Shaping a nanobody against a helix-turn-helix protein

The binder covered a surface of helix, strand and loop on a helix-turn-helix domain-containing protein from Bacilli, where nonpolar side chains lay alongside polar and positively charged ones. All structures and outcomes here were computed, and none was confirmed by experiment.

Target: MNILSEEFQQQLVDSVADQVSKTFSVMSDKAKKRYLRYSKEAPSYCCVSQGTFNTWVVEYQIPVSIIGGVKIVDTNDLDQFISKHKI

Starting nanobody: DVQLVESGGGLVQPGGSLRLSCAYSGSIYNPDFVDWYRQAPGKERELVAGIGTGDAGEADSTNYADSVKGRFTISRDSAKNTVYLQMNSLKPEDTAVYYCNALKIVRGYLEAYWGQGTQVTVSS

Computed backbone of the complex, before any changes:
């Protein structure tokens, strides 16, 4: 009784490779968050410290949402802010 | 009707310690951040340390300027509406006016409230 034929083994490898590729694509898309936590996530998105980010939010009036005690920032607002300060 | 009152400044020898307090009162309740800034004569105001209120179910966060990391510790006592800055191993370059800054999200925007400042002098 054969355990697996070479052709069947190749079909399994191809199927797994296809599934991994599809899963990676889905995971890559989900890694592009629209909404970030104000603390740590939003400063990290902008590549600045929390203190610098707070200064930007106050000075340039970047909108912040509070939902159930969670502070959220929209990346579209961050991108627009950064875009306006290109030199 | 928001008030921030700093205290605990003074004259101290190099290597000494001071503990600054920032008491917040009025309509500000549970500020989202409380930061300490300092400004030495002839220099720009710089962030020293900050403490951020964690989102629901999360711990508070802290951050420090590289120049004070390991020497200064920021902490909060929410029951007393007070934030502390413990300053150890003080150096002459720590001489400055220290300002408390409270940040609160109001109607979708972060608003800043400043104290009057307290003088810290590190000198022999």
């Amino acid at each position: 009784m054969n355990i697996l034929s070479e052709e069947f083994q190749q079909q399994l490898v191809d199927s797994v490779a296809d599934q991994v590729s599809k899963t990676f694509s889905v995971m890559s898309d989900k890694a592009k968050k629209r909404y970030l936590r104000y603390s740590k996530e939003a400063p990290s998105y902008c590549c600045v410290s929390q203190g610098t980010f707070n200064t930007w939010v106050v000075e340039y009036q970047i909108p912040v949402s509070i939902i159930g005690g969670v502070k959220i920032v929209d990346t579209n607002d961050l991108d627009q802010f950064i875009s306006k300060h290109k030199i | 009707d928001v008030q921030l009152v700093e205290s605990g400044g003074g004259l101290v020898q190099p290597g000494g310690s001071l503990r600054l307090s920032c008491a917040y009162s009025g309509s500000i309740y549970n500020p989202d951040f409380v930061d300490w800034y300092r400004q030495a004569p002839g220099k720009e105001r710089e962030l020293v340390a900050g403490i951020g209120t964690g989102d629901a179910g999360e711990a508070d966060s802290t951050n420090y300027a590289d120049s004070v990391k390991g020497r200064f510790t920021i902490s909060r006592d929410s029951a007393k509406n007070t934030v502390y800055l413990q300053m150890n191993s003080l150096k002459p370059e720590d001489t400055a006016v220290y300002y408390c800054n409270a940040l609160k999200i109001v109607r979708g925007y972060l608003e800043a409230y400043w104290g009057q400042g307290t003088q810290v002098t590190v000198s022999s």

Residues are numbered sequentially along each chain, without an antibody numbering scheme. Every mutation was in the binder, and each trial was built on and compared with the baseline, the best design up to that point.

Trial 1. D55Y/I105V/G108L altered two loops. In CDR2, Asp55 had formed salt bridges with target Arg37 and Lys71, packed on Val70 and hydrogen-bonded to the Lys71 backbone. In CDR3, Ile105 had touched target Val64, Ile66 and Lys71, while Gly108 shared a backbone hydrogen bond with Val64. The variant was predicted to bind worse. No reliable pose emerged; the lost charge was one possible cause.

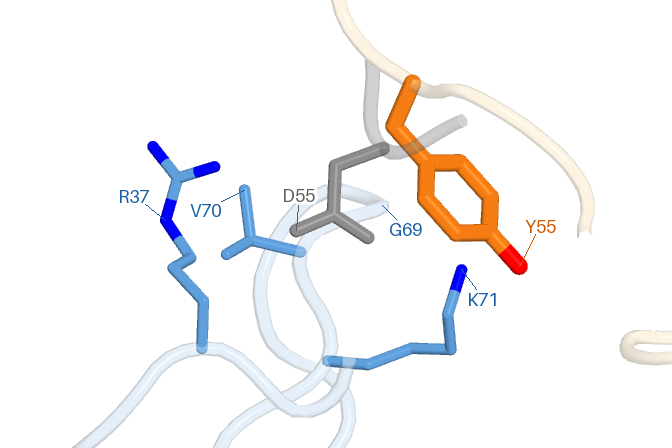
D55Y laid onto the baseline pose, with the old side chain gray, the new one orange, and target Arg37, Gly69, Val70 and Lys71 blue. Dashes in these pictures mark polar contacts in a single prediction; the discussion ignores those that don't recur across predictions.

Trial 2. Y109F removed the hydroxyl from a CDR3 tyrosine that lay against target Gln61, Ile62 and Pro63. The modelled interaction kept about the same strength, and the baseline stood. Phenylalanine touched the same residues, suggesting that the ring sufficed.

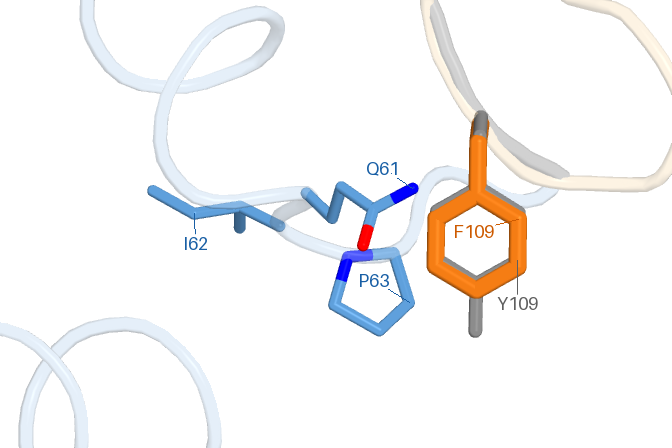
Y109F beside target Gln61, Ile62 and Pro63.

Trial 3. E58R/L103F/L110M changed CDR2 Glu58, which had paired with target Arg37, and two CDR3 leucines. Both had touched target Asn54, and Leu110 also reached Val57 and Val58. Relative to the baseline, predicted binding was weaker. The pose was uncertain, and although arginine might have repelled target Arg37, the three effects could not be separated.

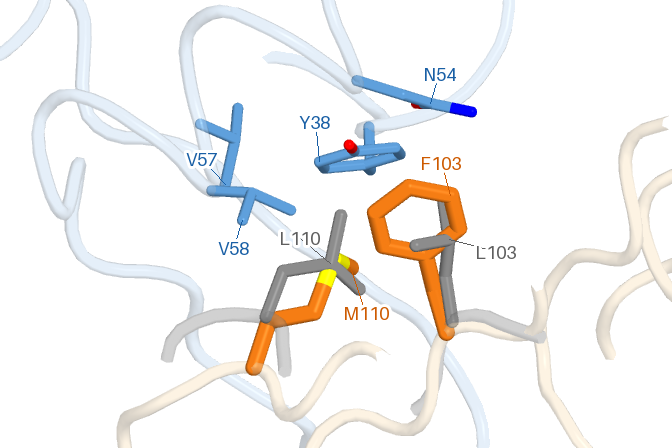
L110M and L103F laid onto the baseline pose near target Tyr38, Asn54, Val57 and Val58.

Trial 4. T53N/G54F replaced CDR2 Thr53, whose backbone hydrogen-bonded to target Lys71, and Gly54, which only grazed that lysine. The pair loosened the binder's predicted hold. No dependable pose was found, though a large ring in place of glycine could have distorted the loop.

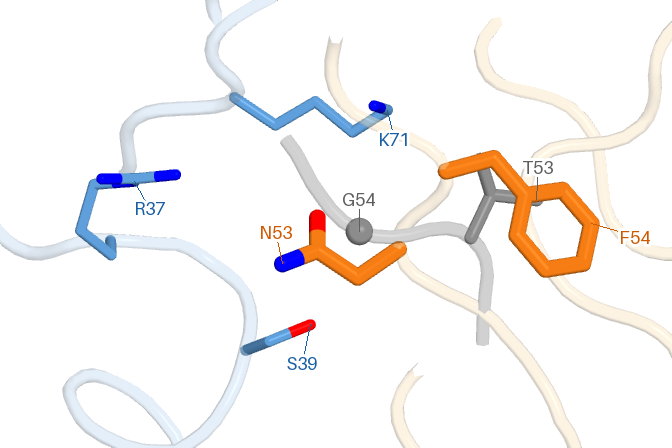
G54F and T53N near target Arg37, Ser39 and Lys71.

Trial 5. A56R/L110F enlarged two residues. CDR2 Ala56 had rested on target Gly69, sharing a backbone hydrogen bond, and Leu110 had lain on the helix at target Asn54, Val57 and Val58. This variant was expected to bind less well. Its placement was unresolved, and either side chain may have been too bulky.

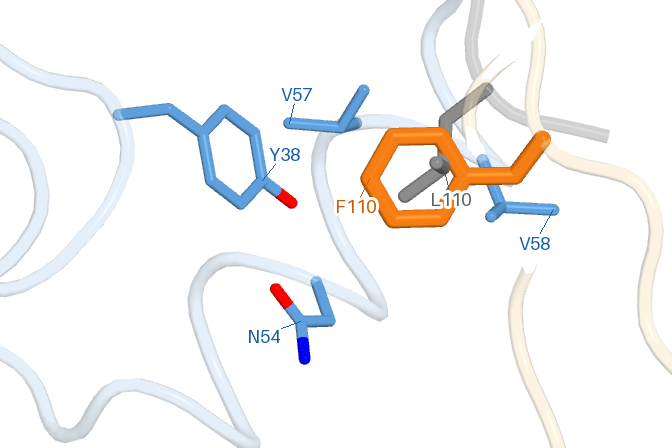
L110F near target Tyr38, Asn54, Val57 and Val58.

Trial 6. F33N/G54E/Y109F changed CDR1 Phe33, which had packed against target Tyr38, Gln50 and Asn54, along with Gly54 beside target Lys71 and Tyr109 on the target's Gln61–Pro63 loop. The computed interaction lost strength, and no trustworthy pose remained. Since Y109F alone had been neutral, suspicion fell on the other two mutations.

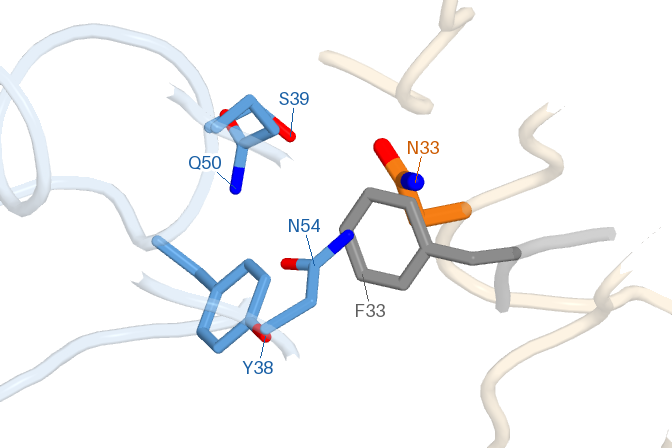
F33N near target Tyr38, Ser39, Gln50 and Asn54.

Trial 7. D32M/D35E/Y109F combined the same ring substitution with two CDR1 mutations. Asp32 had packed and formed a salt bridge with target Lys71, and Asp35 had scarcely reached target Asn54. Predicted binding improved, and this became the baseline. Met32 packed on target Tyr38 and Lys71, and the longer Glu35 hydrogen-bonded to Asn54. These gains apparently outweighed several losses: the salt bridge, the Gly108 hydrogen bond, and packing by Ile105 on target Lys71, Leu110 on Asn54, and residue 109 on Ile62 and Pro63. Neither CDR1 mutation was tested alone.

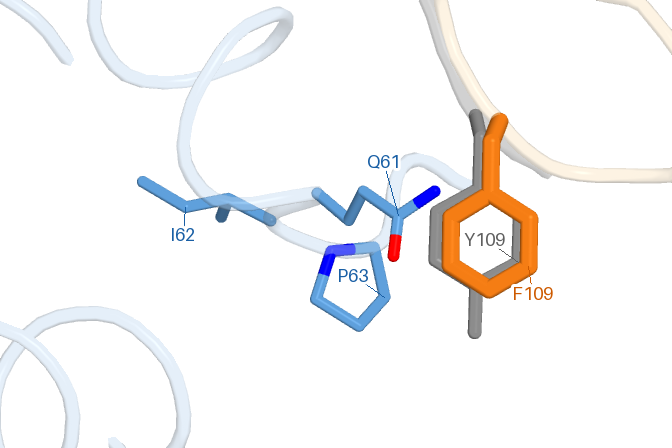
Y109F with target Gln61, Ile62 and Pro63.

Trial 8. D55G removed the side chain that bridged target Arg37 and Lys71. It left the modelled hold far looser, with no credible pose. This single mutation implicated Asp55 directly, probably because its carboxylate anchored CDR2 to the two positive charges.

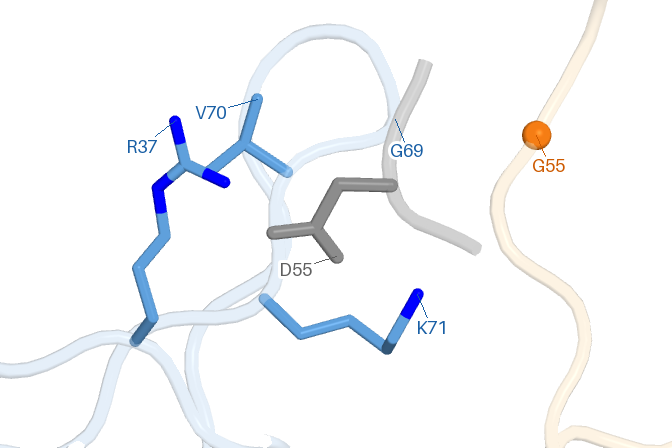
D55G laid onto the baseline pose near target Arg37, Gly69, Val70 and Lys71.

Trial 9. D55F/E58D put a ring in place of that aspartate and shortened Glu58, the other partner of target Arg37. The variant was predicted to bind far worse and could not be placed reliably. Loss of Asp55 could have sufficed, so the effect of E58D remained unknown.

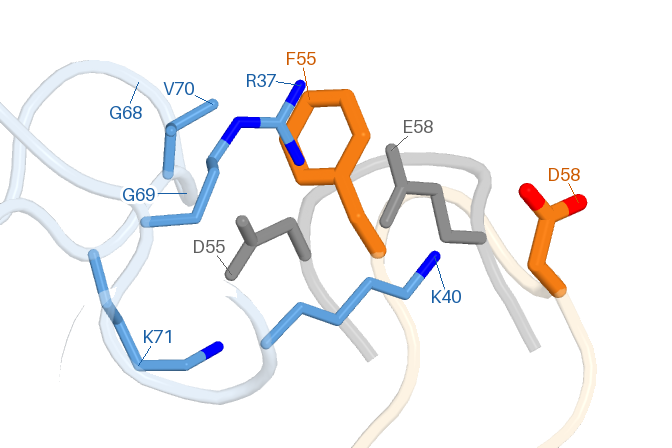
D55F and E58D laid onto the baseline pose near target Arg37, Lys40, Val70 and Lys71.

Trial 10. T53Q/I105L replaced Thr53, bonded through its backbone to target Lys71, and Ile105, which sat on target Val64 and Ile66. The predicted interaction gained strength, and both mutations were carried forward. The new residues kept those contacts, while Gly108 recovered its hydrogen bond to target Val64 and Phe109 touched Ile62 again. CDR3 may have seated better, though neither mutation could be credited separately.

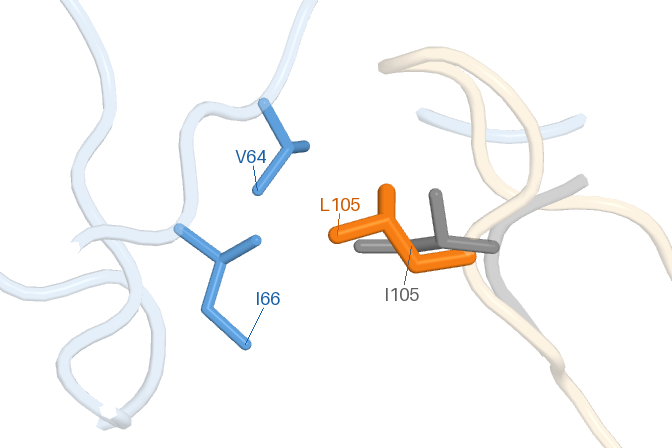
I105L against target Val64 and Ile66.

Trial 11. L105E introduced a charge where leucine had packed on target Val64 and Ile66. Relative to the baseline, expected binding was weaker. Glutamate retained only the Ile66 contact, and binder Leu110 lost target Val58. A carboxylate was probably ill suited to this nonpolar patch.

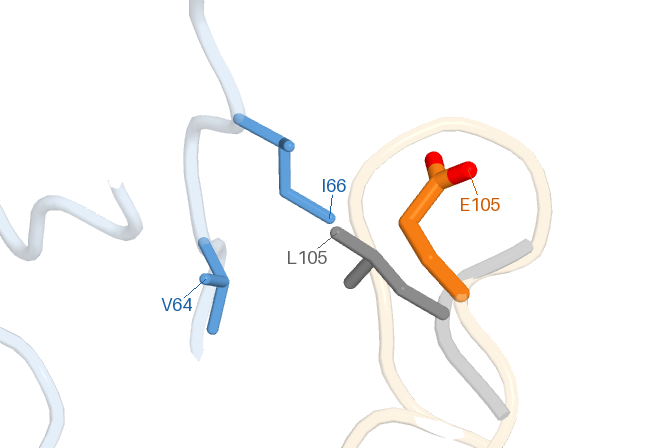
L105E beside target Val64 and Ile66.

Trial 12. E111F replaced a CDR3 glutamate that had no consistent contact with the target. It tightened the predicted hold and joined the baseline. Phe111 merely brushed target Gln61, while the binder's framework Asn63 gained packing on target Gln50. These contacts did not clearly explain the gain, which may have been indirect.

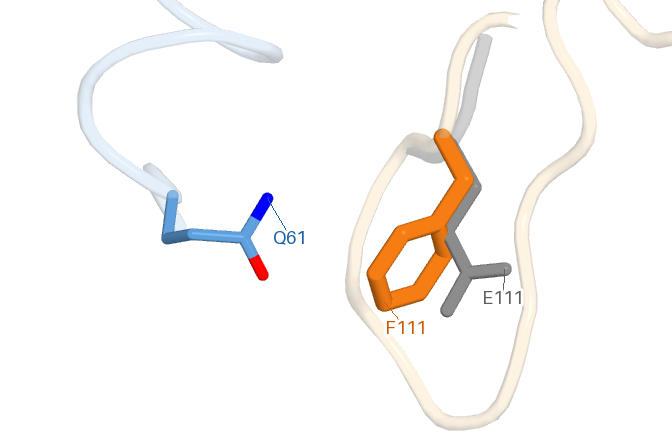
E111F near target Gln61.

Trial 13. L103K replaced a leucine lying on target Asn54 and Val58. The variant was predicted to bind about equally well and was not adopted. Lysine kept both contacts, presumably because its hydrocarbon stem could stand in for leucine.

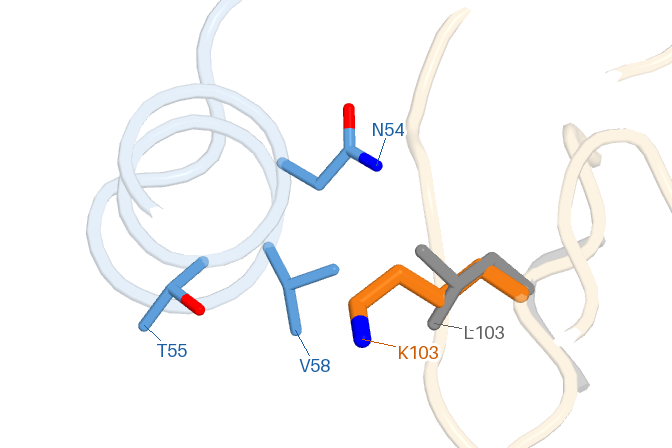
L103K beside target Asn54, Thr55 and Val58.

Trial 14. D55L exchanged the aspartate paired with target Arg37 and Lys71 for a nonpolar residue of similar size. The computed interaction lost much of its strength, and the pose was indeterminate. As with glycine, the likely cause was the missing carboxylate, for which bulk was no substitute.

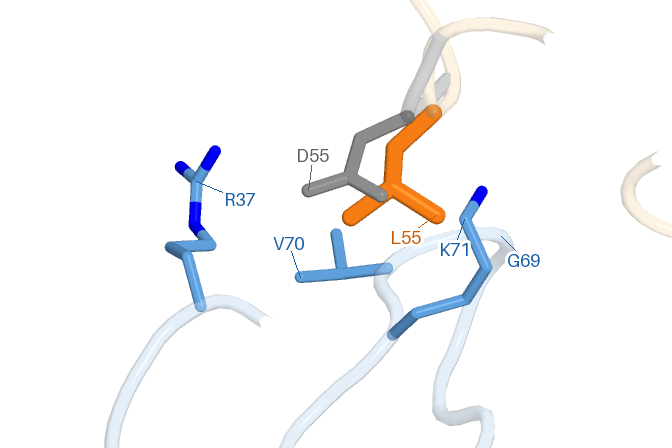
D55L laid onto the baseline pose near target Arg37, Gly69, Val70 and Lys71.

Trial 15. F33A/G108D/A112V altered Phe33, packed on target Tyr38, Gln50 and Asn54; Gly108, backbone-bonded to target Val64; and CDR3 Ala112, which grazed target Val58. Predicted binding fell far below the baseline. With no reliable pose, loss of the ring and strain at the former glycine were both plausible explanations.

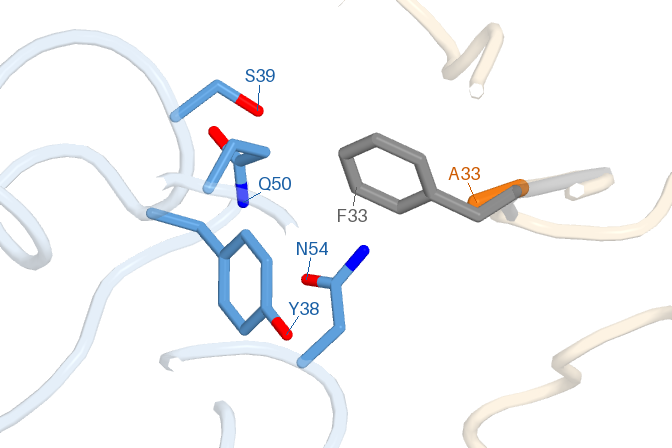
F33A laid onto the baseline pose near target Tyr38, Ser39, Gln50 and Asn54.

Trial 16. M32Y/F109T/A112I replaced Met32, on target Tyr38 and Lys71; Phe109, on target Gln61 and Pro63; and Ala112, at the edge of target Val58. The modelled hold became far looser. Tyr32 traded target Tyr38 for Ile66, Thr109 made no stable contact, and Ile112 packed on target Asn54 and Val58. Binder Phe33 shifted from target Asn54 to Ser39, Leu103 reached Tyr38, and the hydrogen bonds of Glu35 and Gln53 disappeared. The new packing apparently could not repay these losses.

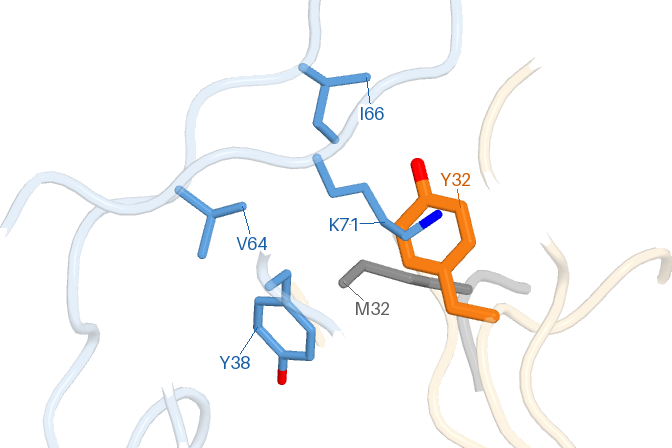
M32Y near target Tyr38, Val64, Ile66 and Lys71.

The best design came from trial 12 and carried D32M/D35E/T53Q/I105L/Y109F/E111F. It was predicted to bind far better than the start, with moderate confidence in the modelled interface.

Final nanobody: DVQLVESGGGLVQPGGSLRLSCAYSGSIYNPMFVEWYRQAPGKERELVAGIGQGDAGEADSTNYADSVKGRFTISRDSAKNTVYLQMNSLKPEDTAVYYCNALKLVRGFLFAYWGQGTQVTVSS

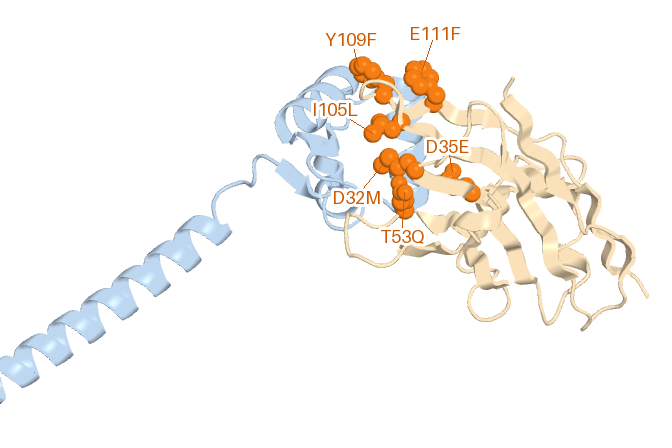
The final complex, with the target pale blue, the binder pale orange and the mutated side chains as orange spheres.

Above all, the predictions favored aspartate at binder position 55, facing target Arg37 and Lys71, and a nonpolar residue such as leucine at 105, against target Val64 and Ile66. Less directly, they supported Glu58 beside target Arg37 and Lys40, Phe33 on Tyr38, Gln50 and Asn54, an aromatic ring at 109 on the Gln61–Pro63 loop, and Leu110 on Val57 and Val58. Binder Met32 and Glu35 were favored together, Phe111 helped for unclear reasons, and position 103 accepted leucine or lysine. The predictions argued against removing the charge at 55 or introducing an acid at 105. Enlarging binder Gly54, Ala56, Gly108 or Ala112 also appeared risky, although each was only ever changed alongside other mutations.